# Shaping a minibinder for a pentatricopeptide repeat protein

A loop tryptophan, the second of an adjacent pair, is the landmark of this site on the target, a pentatricopeptide repeat-containing protein from Mesangiospermae. All structures and binding outcomes here are computational estimates, and none has been measured.

Target sequence: MINTSEEQWWTPNSITYSVVVHGLRREGKLSEACDVTREMVNKGFFPNPVEINSLLQSLCREGKTDEAKKFLEECLNKGCAVNVVNFTTVIHGLCQKDDLTDALSLLDDMYLSNKHPDVVTYTAVIDAIDKKGRIGN

Starting binder, the first running best: MEVVKKIEKELEKYFEVSEFADEFEGYILAFFIFPLYDKNGNEISEKLKKYMKKFRKKLKEEYKDKYEIELSGEIDYETKKAFIQIIFYKKN

The two are predicted to dock like this:
Amino acid sequence: MINTSEEQWWTPNSITYSVVVHGLRREGKLSEACDVTREMVNKGFFPNPVEINSLLQSLCREGKTDEAKKFLEECLNKGCAVNVVNFTTVIHGLCQKDDLTDALSLLDDMYLSNKHPDVVTYTAVIDAIDKKGRIGN
Amino acid sequence: MEVVKKIEKELEKYFEVSEFADEFEGYILAFFIFPLYDKNGNEISEKLKKYMKKFRKKLKEEYKDKYEIELSGEIDYETKKAFIQIIFYKKN
């Protein structure tokens, strides 16, 4: 097996899946896009964090934040390269729907994964807490 | 997405190519898709790899003030296509 750094950016078979996933996502077929991504991972091809994030953003935009959280957790459990942006996307979506319990749960998962929340993440959570306190009062 | 159209035009000088791309908060995700065999039946994989080695460096330098650029490529003999994925991370 030849390992050359010049060919390191050429990846076998992963971009073909990504093209299908992105196409399905653009057509609004988000459930199908997630299913193809699951197949990709099951065959040992791992989406990069940007590809994961495109699905997470689309799910959250359609109000499917529970599906986004589940999908993120599946990616994490299967060893995908999940990053801070992926967490922030779902946490923000959950905060926008006032699902503070799930948002805080993901924040804990972030810390457990050795990912440090940034200002955007903390701002979204703080705003959701402040909003809940105003409503609860 | 002007950067994607400019890149497509550059690639069209040497290859049959199609693209699709979308813009997200903080990044652009683009795919460039090439028939693996040209009109004469010649496999383009080595020509594309050689071209992209130089083109990747050119893109990173040309857009260094606007984007952090990440490229990946794949040759897929089952679909008879070559793929280039480019992610443009917006700066500031």
């Amino acid at each position: 097996m030849i390992n050359t750094s010049e060919e390191q950016w050429w990846t076998p078979n992963s971009i073909t899946y990504s093209v299908v996933v992105h196409g399905l996502r653009r057509e609004g077929k988000l459930s199908e896009a997630c299913d193809v991504t699951r197949e990709m991972v099951n065959k040992g091809f791992f989406p990069n964090p940007v590809e994961i994030n495109s699905l997470l953003q689309s799910l959250c935009r359609e109000g499917k934040t529970d599906e986004a959280k589940k999908f993120l957790e599946e990616c994490l459990n299967k060893g995908c390269a999940v990053n801070v942006v992926n967490f922030t996307t779902v946490i923000h979506g959950l905060c926008q729907k006032d699902d503070l319990t799930d948002a805080l749960s993901l924040l804990d998962d972030m810390y457990l994964s050795n990912k440090h929340p940034d200002v955007v993440t903390y701002t979204a959570v703080i705003d959701a807490i402040d909003k809940k306190g105003r409503i609860g009062n | 997405m002007e950067v994607v159209k400019k890149i497509e035009k550059e690639l069209e000088k040497y290859f049959e190519v199609s693209e699709f791309a979308d813009e997200f908060e903080g990044y652009i995700l683009a795919f460039f898709i090439f028939p693996l065999y040209d009109k004469n039946g010649n496999e383009i994989s080595e020509k594309l790899k050689k071209y992209m080695k130089k083109f990747r460096k050119k893109l990173k330098e040309e857009y260094k003030d606007k984007y952090e650029i990440e490229l990946s490529g794949e040759i897929d003999y089952e679909t008879k296509k070559a793929f280039i994925q480019i992610i443009f991370y917006k700066k500031n």

## 1. Position 53

Problem: On the binder's second helix, Lys53 forms a salt bridge with target Glu6. What does histidine in its place do?

Solution: Predicted binding is essentially unchanged, so lysine stays. Histidine hydrogen-bonds to Glu6, apparently an adequate substitute.

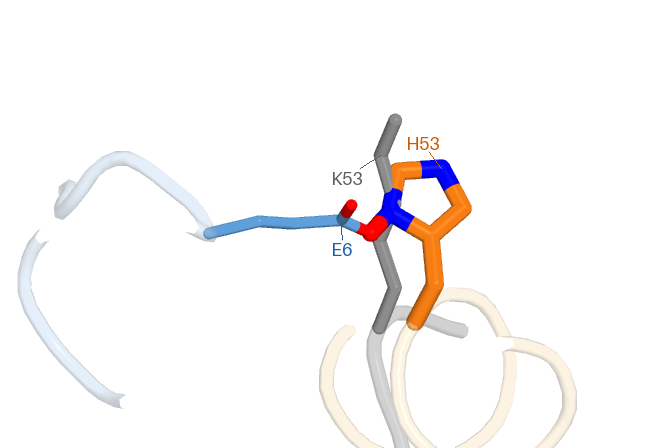
Histidine (orange) in place of Lys53 (gray), with target Glu6 (blue). In every panel, a dashed line is a polar contact in that particular model; the text goes by what most predictions agree on, which may be fewer bonds.

## 2. Positions 20 and 89

Problem: First-strand Phe20 touches target Val19, His22 and Arg26, while fourth-strand Tyr89 touches target Val50. What about serine in place of Phe20 and arginine in place of Tyr89?

Solution: The pair is predicted to strengthen binding and is kept. Ser20 hydrogen-bonds to His22, binder Ala21's backbone bonds to Arg26, and Arg89 only grazes Val50. The new bonds may help, but neither change is tested alone.

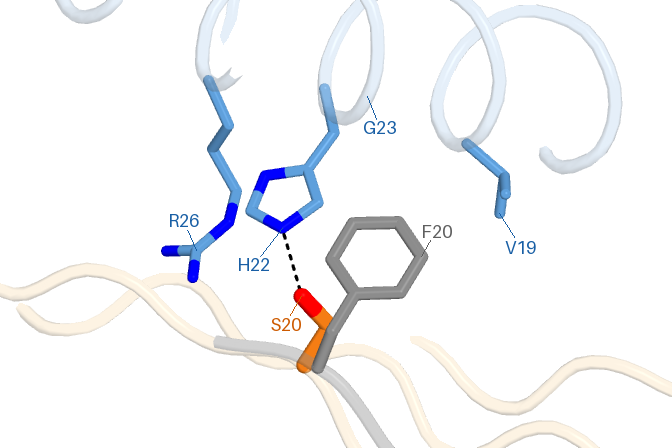
Serine in place of Phe20, with target Val19, His22 and Arg26.

## 3. Positions 22 and 74

Problem: First-strand Asp22 forms salt bridges with target Arg25 and Arg26; third-strand Glu74 hydrogen-bonds to the target backbone from Asn13 to Thr16. How does asparagine in place of Asp22 fare with threonine in place of Glu74?

Solution: Predicted binding weakens sharply, and both changes are dropped. The mutant cannot be placed reliably. Lost charge, threonine's shorter reach, or both could be responsible.

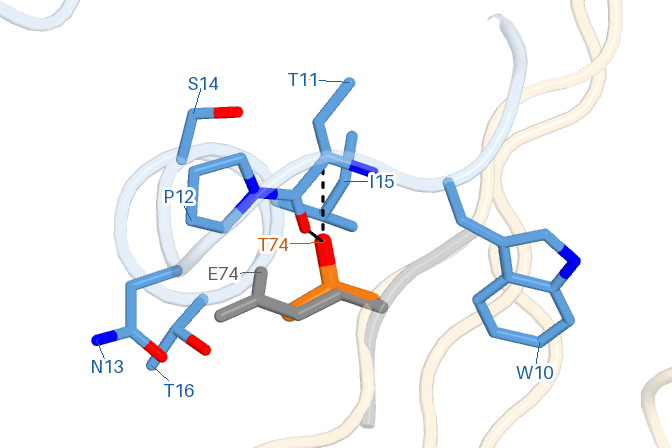
Threonine in place of Glu74, with target Trp10 through Thr16.

## 4. Position 31

Problem: Second-strand Phe31 rests against target Ile15, Ser18, Val19 and His22. What follows from tyrosine in its place?

Solution: This is predicted to weaken binding, so phenylalanine stays. The binder sits differently, with Tyr31 against target Asn48 and Pro49. Perhaps the hydroxyl is poorly accommodated in the original arrangement.

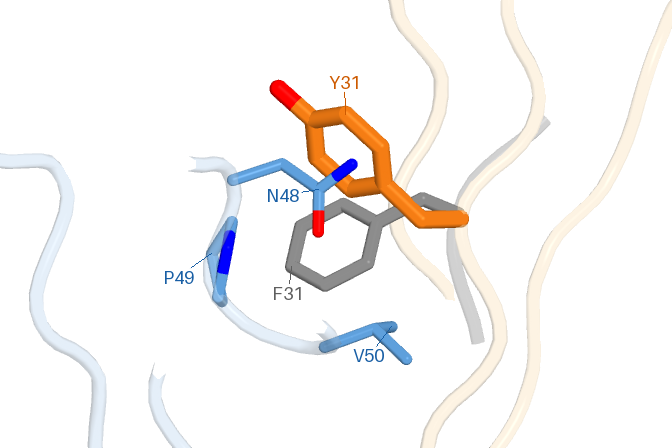
Tyrosine in place of Phe31, binders superimposed, with target Asn48, Pro49 and Val50.

## 5. Positions 75 and 87

Problem: Third-strand Ile75 touches target Trp10, and fourth-strand Ile87 touches target Val50. What about phenylalanine in place of Ile75 and valine in place of Ile87?

Solution: The prediction hardly moves, and neither is kept. Both contacts persist, and binder Gln85 gains a hydrogen bond to target Asn48. Other hydrophobic side chains seem tolerable here.

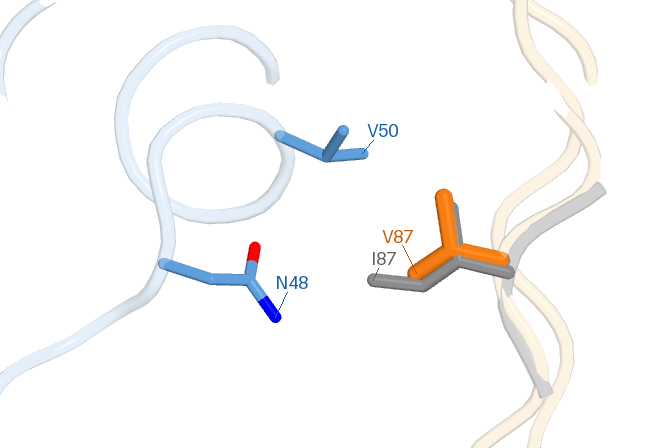
Valine in place of Ile87, with target Asn48 and Val50.

## 6. Positions 74 and 83

Problem: Binder Glu74 bonds to the backbone where a target helix begins, and fourth-strand Phe83 covers target Ile15 and Val19. What happens with glutamine in place of Glu74 and isoleucine in place of Phe83?

Solution: Modelled binding holds level, and the running best stands. Gln74 still bonds to the backbone of target Ser14 through Thr16, and Ile83 retains both hydrophobic partners, which probably explains the tolerance.

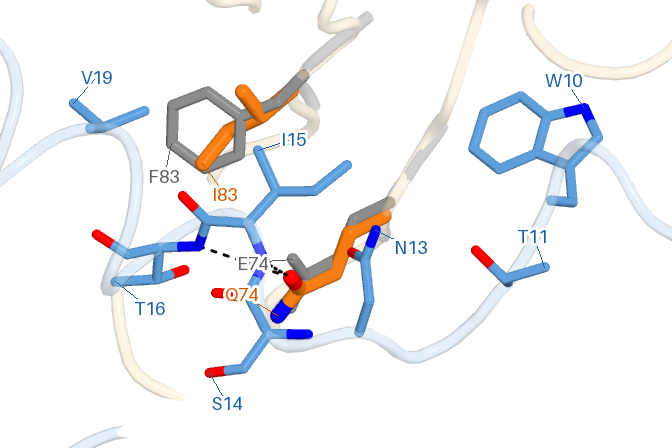
Glutamine in place of Glu74 and isoleucine in place of Phe83, with target Ser14, Ile15, Thr16 and Val19.

## 7. Positions 31 and 49

Problem: Binder Phe31 lies along the target's Ile15 helix, and second-helix Lys49 leans on target Trp10. What about asparagine in place of Phe31 and isoleucine in place of Lys49?

Solution: Together they are predicted to weaken binding greatly and are discarded. No dependable arrangement emerges. Losing the aromatic ring is a plausible cause, though the two effects cannot be separated.

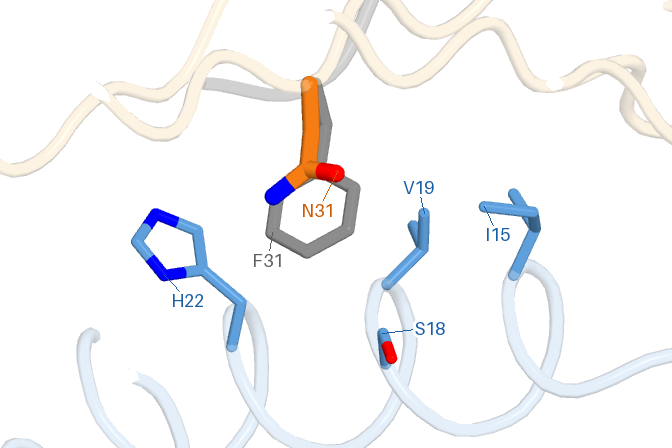
Asparagine in place of Phe31, with target Ile15, Ser18, Val19 and His22.

## 8. Position 85

Problem: Fourth-strand Gln85 touches target Ile15 and hydrogen-bonds to target Glu51. How does arginine fare in its place?

Solution: Predicted binding strengthens, giving a new running best. Arg85 keeps the Ile15 contact and forms a salt bridge with Glu51, the likely source of the gain. Binder Leu29 and Glu70 now reach target Glu51 and Asn48 respectively, though some packing elsewhere is lost.

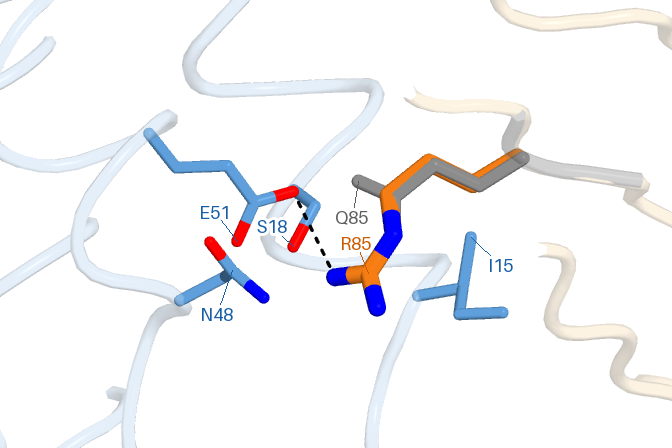
Arginine in place of Gln85, with target Ile15, Asn48 and Glu51.

## 9. Position 87

Problem: Binder Ile87 now sits against target Asn48 and Val50. What does serine in its place do?

Solution: It is predicted to weaken binding severely, so isoleucine stays. Serine touches only Val50. Since valine was tolerated in an earlier pair, hydrophobic bulk probably matters.

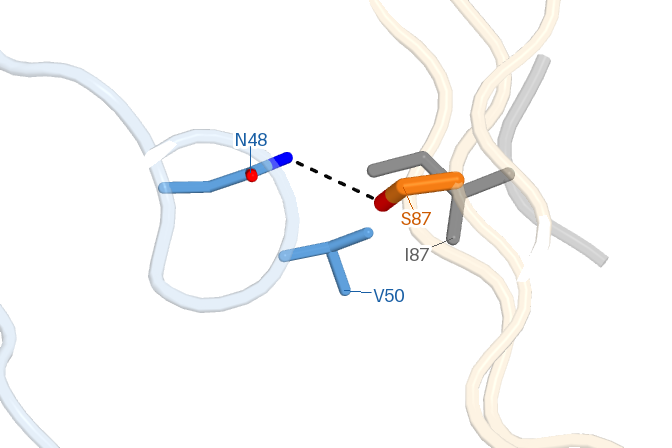
Serine in place of Ile87, with target Asn48 and Val50.

## 10. Position 31

Problem: Binder Phe31 still contacts target Ile15, Ser18, Val19 and His22. What does tyrosine in its place do in the current running best?

Solution: Here it is predicted to strengthen binding and is carried forward. The ring keeps those contacts while its hydroxyl bonds to target Glu51. Only binder Arg85 distinguishes this mutant from the fourth, so it may hold Glu51 where the hydroxyl can reach it.

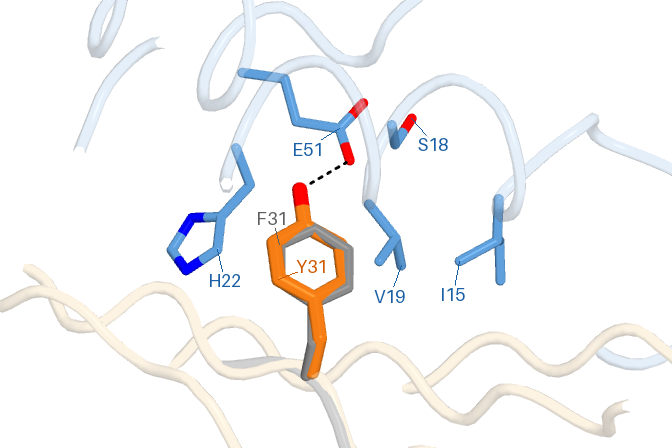
Tyrosine in place of Phe31, with target Ile15, Val19, His22 and Glu51.

## 11. Position 22

Problem: Binder Asp22 touches target His22 and pairs with target Arg25 and Arg26. What about serine in its place?

Solution: Computed binding becomes far weaker, and aspartate remains. The mutant's placement is uncertain, suggesting that negative charge beside the arginines helps anchor the binder.

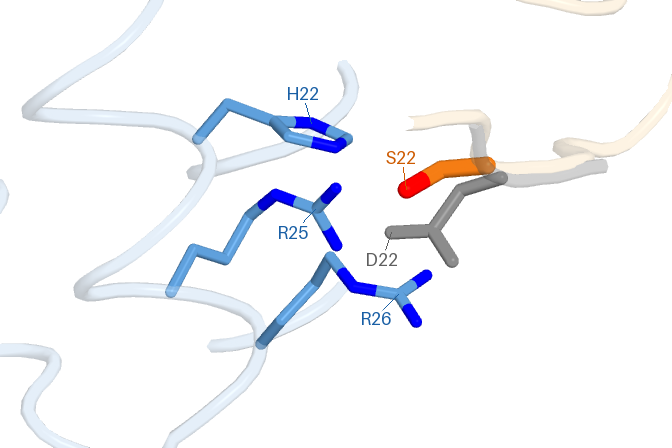
Serine in place of Asp22, overlaid on the earlier pose, with target His22, Arg25 and Arg26.

## 12. Position 83

Problem: Binder Phe83 meets target Ile15, Thr16 and Val19. How does tyrosine in its place compare?

Solution: Predicted binding is about the same, and the change is set aside. The ring touches the same residues, and the hydroxyl seems to add little.

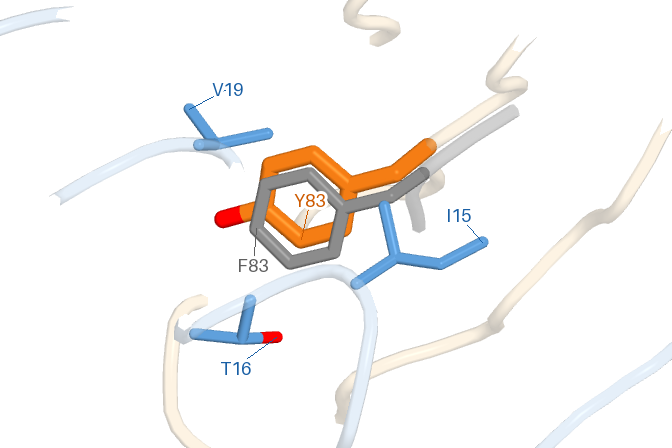
Tyrosine in place of Phe83, with target Ile15, Thr16 and Val19.

## 13. Position 31

Problem: Binder Tyr31 spans the target's Ile15 helix and bonds to target Glu51. What happens with isoleucine in its place?

Solution: A large weakening is predicted, so tyrosine stays. Isoleucine retains target Val19 and His22 but loses Ile15, Ser18 and Glu51, probably because it lacks the ring's reach and the hydroxyl.

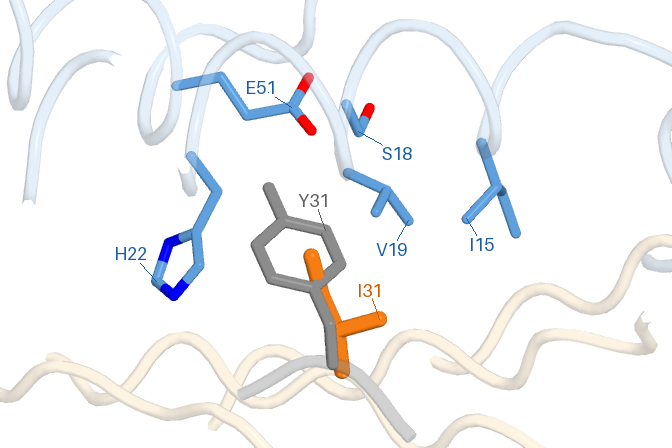
Isoleucine in place of Tyr31, with target Ile15, Ser18, Val19, His22 and Glu51.

## 14. Positions 76 and 83

Problem: Third-strand Asp76 hydrogen-bonds to target Thr16, and binder Phe83 touches target Ile15, Thr16 and Val19. What about asparagine in place of Asp76 with tyrosine in place of Phe83?

Solution: This mutant is predicted to strengthen binding and becomes the running best. Tyrosine alone made little difference, which points to asparagine or the combination. The contacts are unchanged and do not explain the gain.

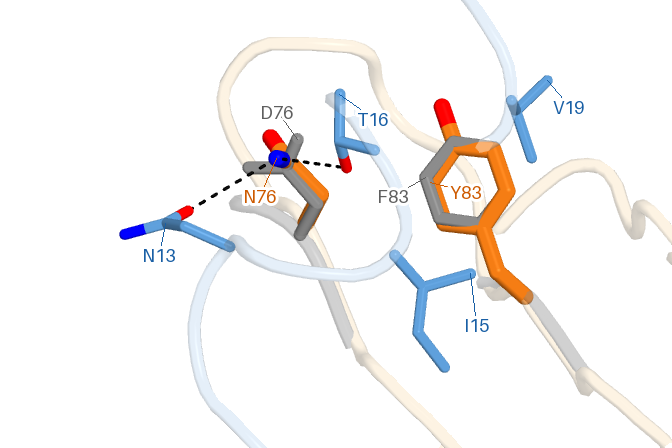
Asparagine in place of Asp76 and tyrosine in place of Phe83, with target Ile15, Thr16 and Val19.

## 15. Position 76

Problem: Binder Asn76 hydrogen-bonds to target Thr16. What does tyrosine in its place do?

Solution: Predicted binding weakens greatly, and asparagine is retained. Tyrosine lies against Thr16 without that bond, and binder Glu74 also loses a bond to Thr16. The ring may crowd this polar corner.

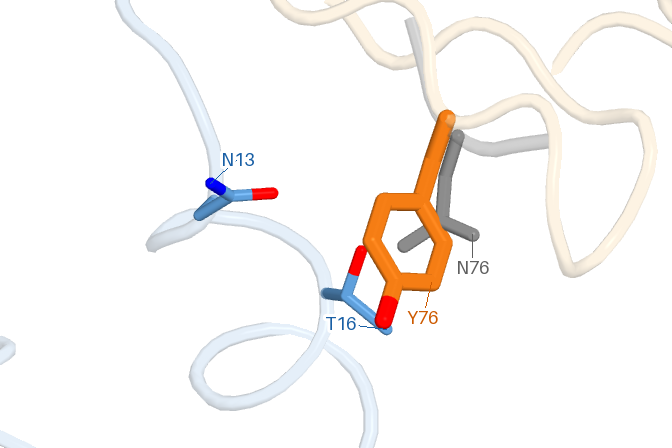
Tyrosine in place of Asn76, with target Asn13 and Thr16.

## 16. Position 85

Problem: Binder Arg85 touches target Ile15 and pairs with target Glu51. How does glutamate fare in its place?

Solution: The change is predicted to weaken binding drastically and is dropped. Glu85 bonds instead to target Asn83, while binder Leu29 and Tyr31 lose Glu51 and binder Glu70 loses target Asn48. Repulsion between Glu85 and Glu51 probably displaces the binder.

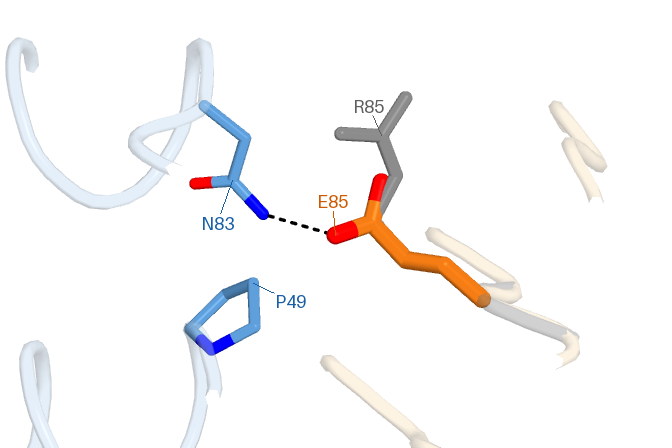
Glutamate in place of Arg85, binders superimposed, with target Pro49 and Asn83.

## What this target wants

Mutant 14 is the overall best, predicted to bind far more strongly than the start. It carries Ser20, Tyr31, Asn76, Tyr83, Arg85 and Arg89.

Final sequence: MEVVKKIEKELEKYFEVSESADEFEGYILAYFIFPLYDKNGNEISEKLKKYMKKFRKKLKEEYKDKYEIELSGEINYETKKAYIRIIFRKKN

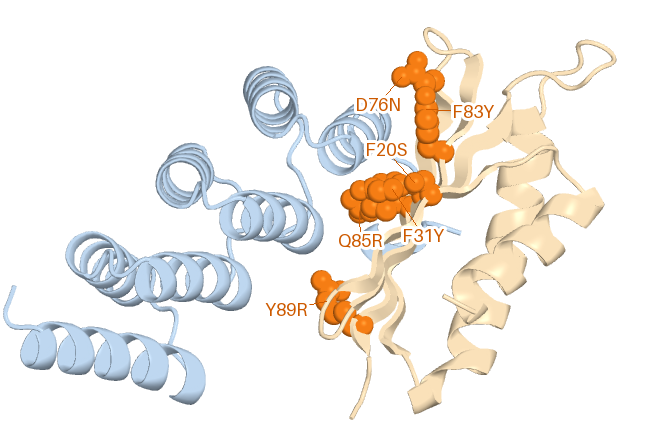
The final complex, target pale blue and binder pale orange, with side chains that differ from the start as orange spheres.

The predictions favor complementary charges: binder Asp22 beside target Arg25 and Arg26, and binder Arg85 beside target Glu51. They favor an aromatic ring at binder position 31, preferably tyrosine once Arg85 is present, and hydrophobic bulk at 83 and 87. Near target Thr16, they favor a long polar side chain at 74 and a compact one at 76. The target's Trp9 and Trp10 loop stays held by binder Gly73's backbone and side chains including Leu48, Met52 and Ile75.

The predictions argue against removing the charge at 22, reversing it at 85, losing the ring at 31, adding one at 76, or placing a small polar residue at 87.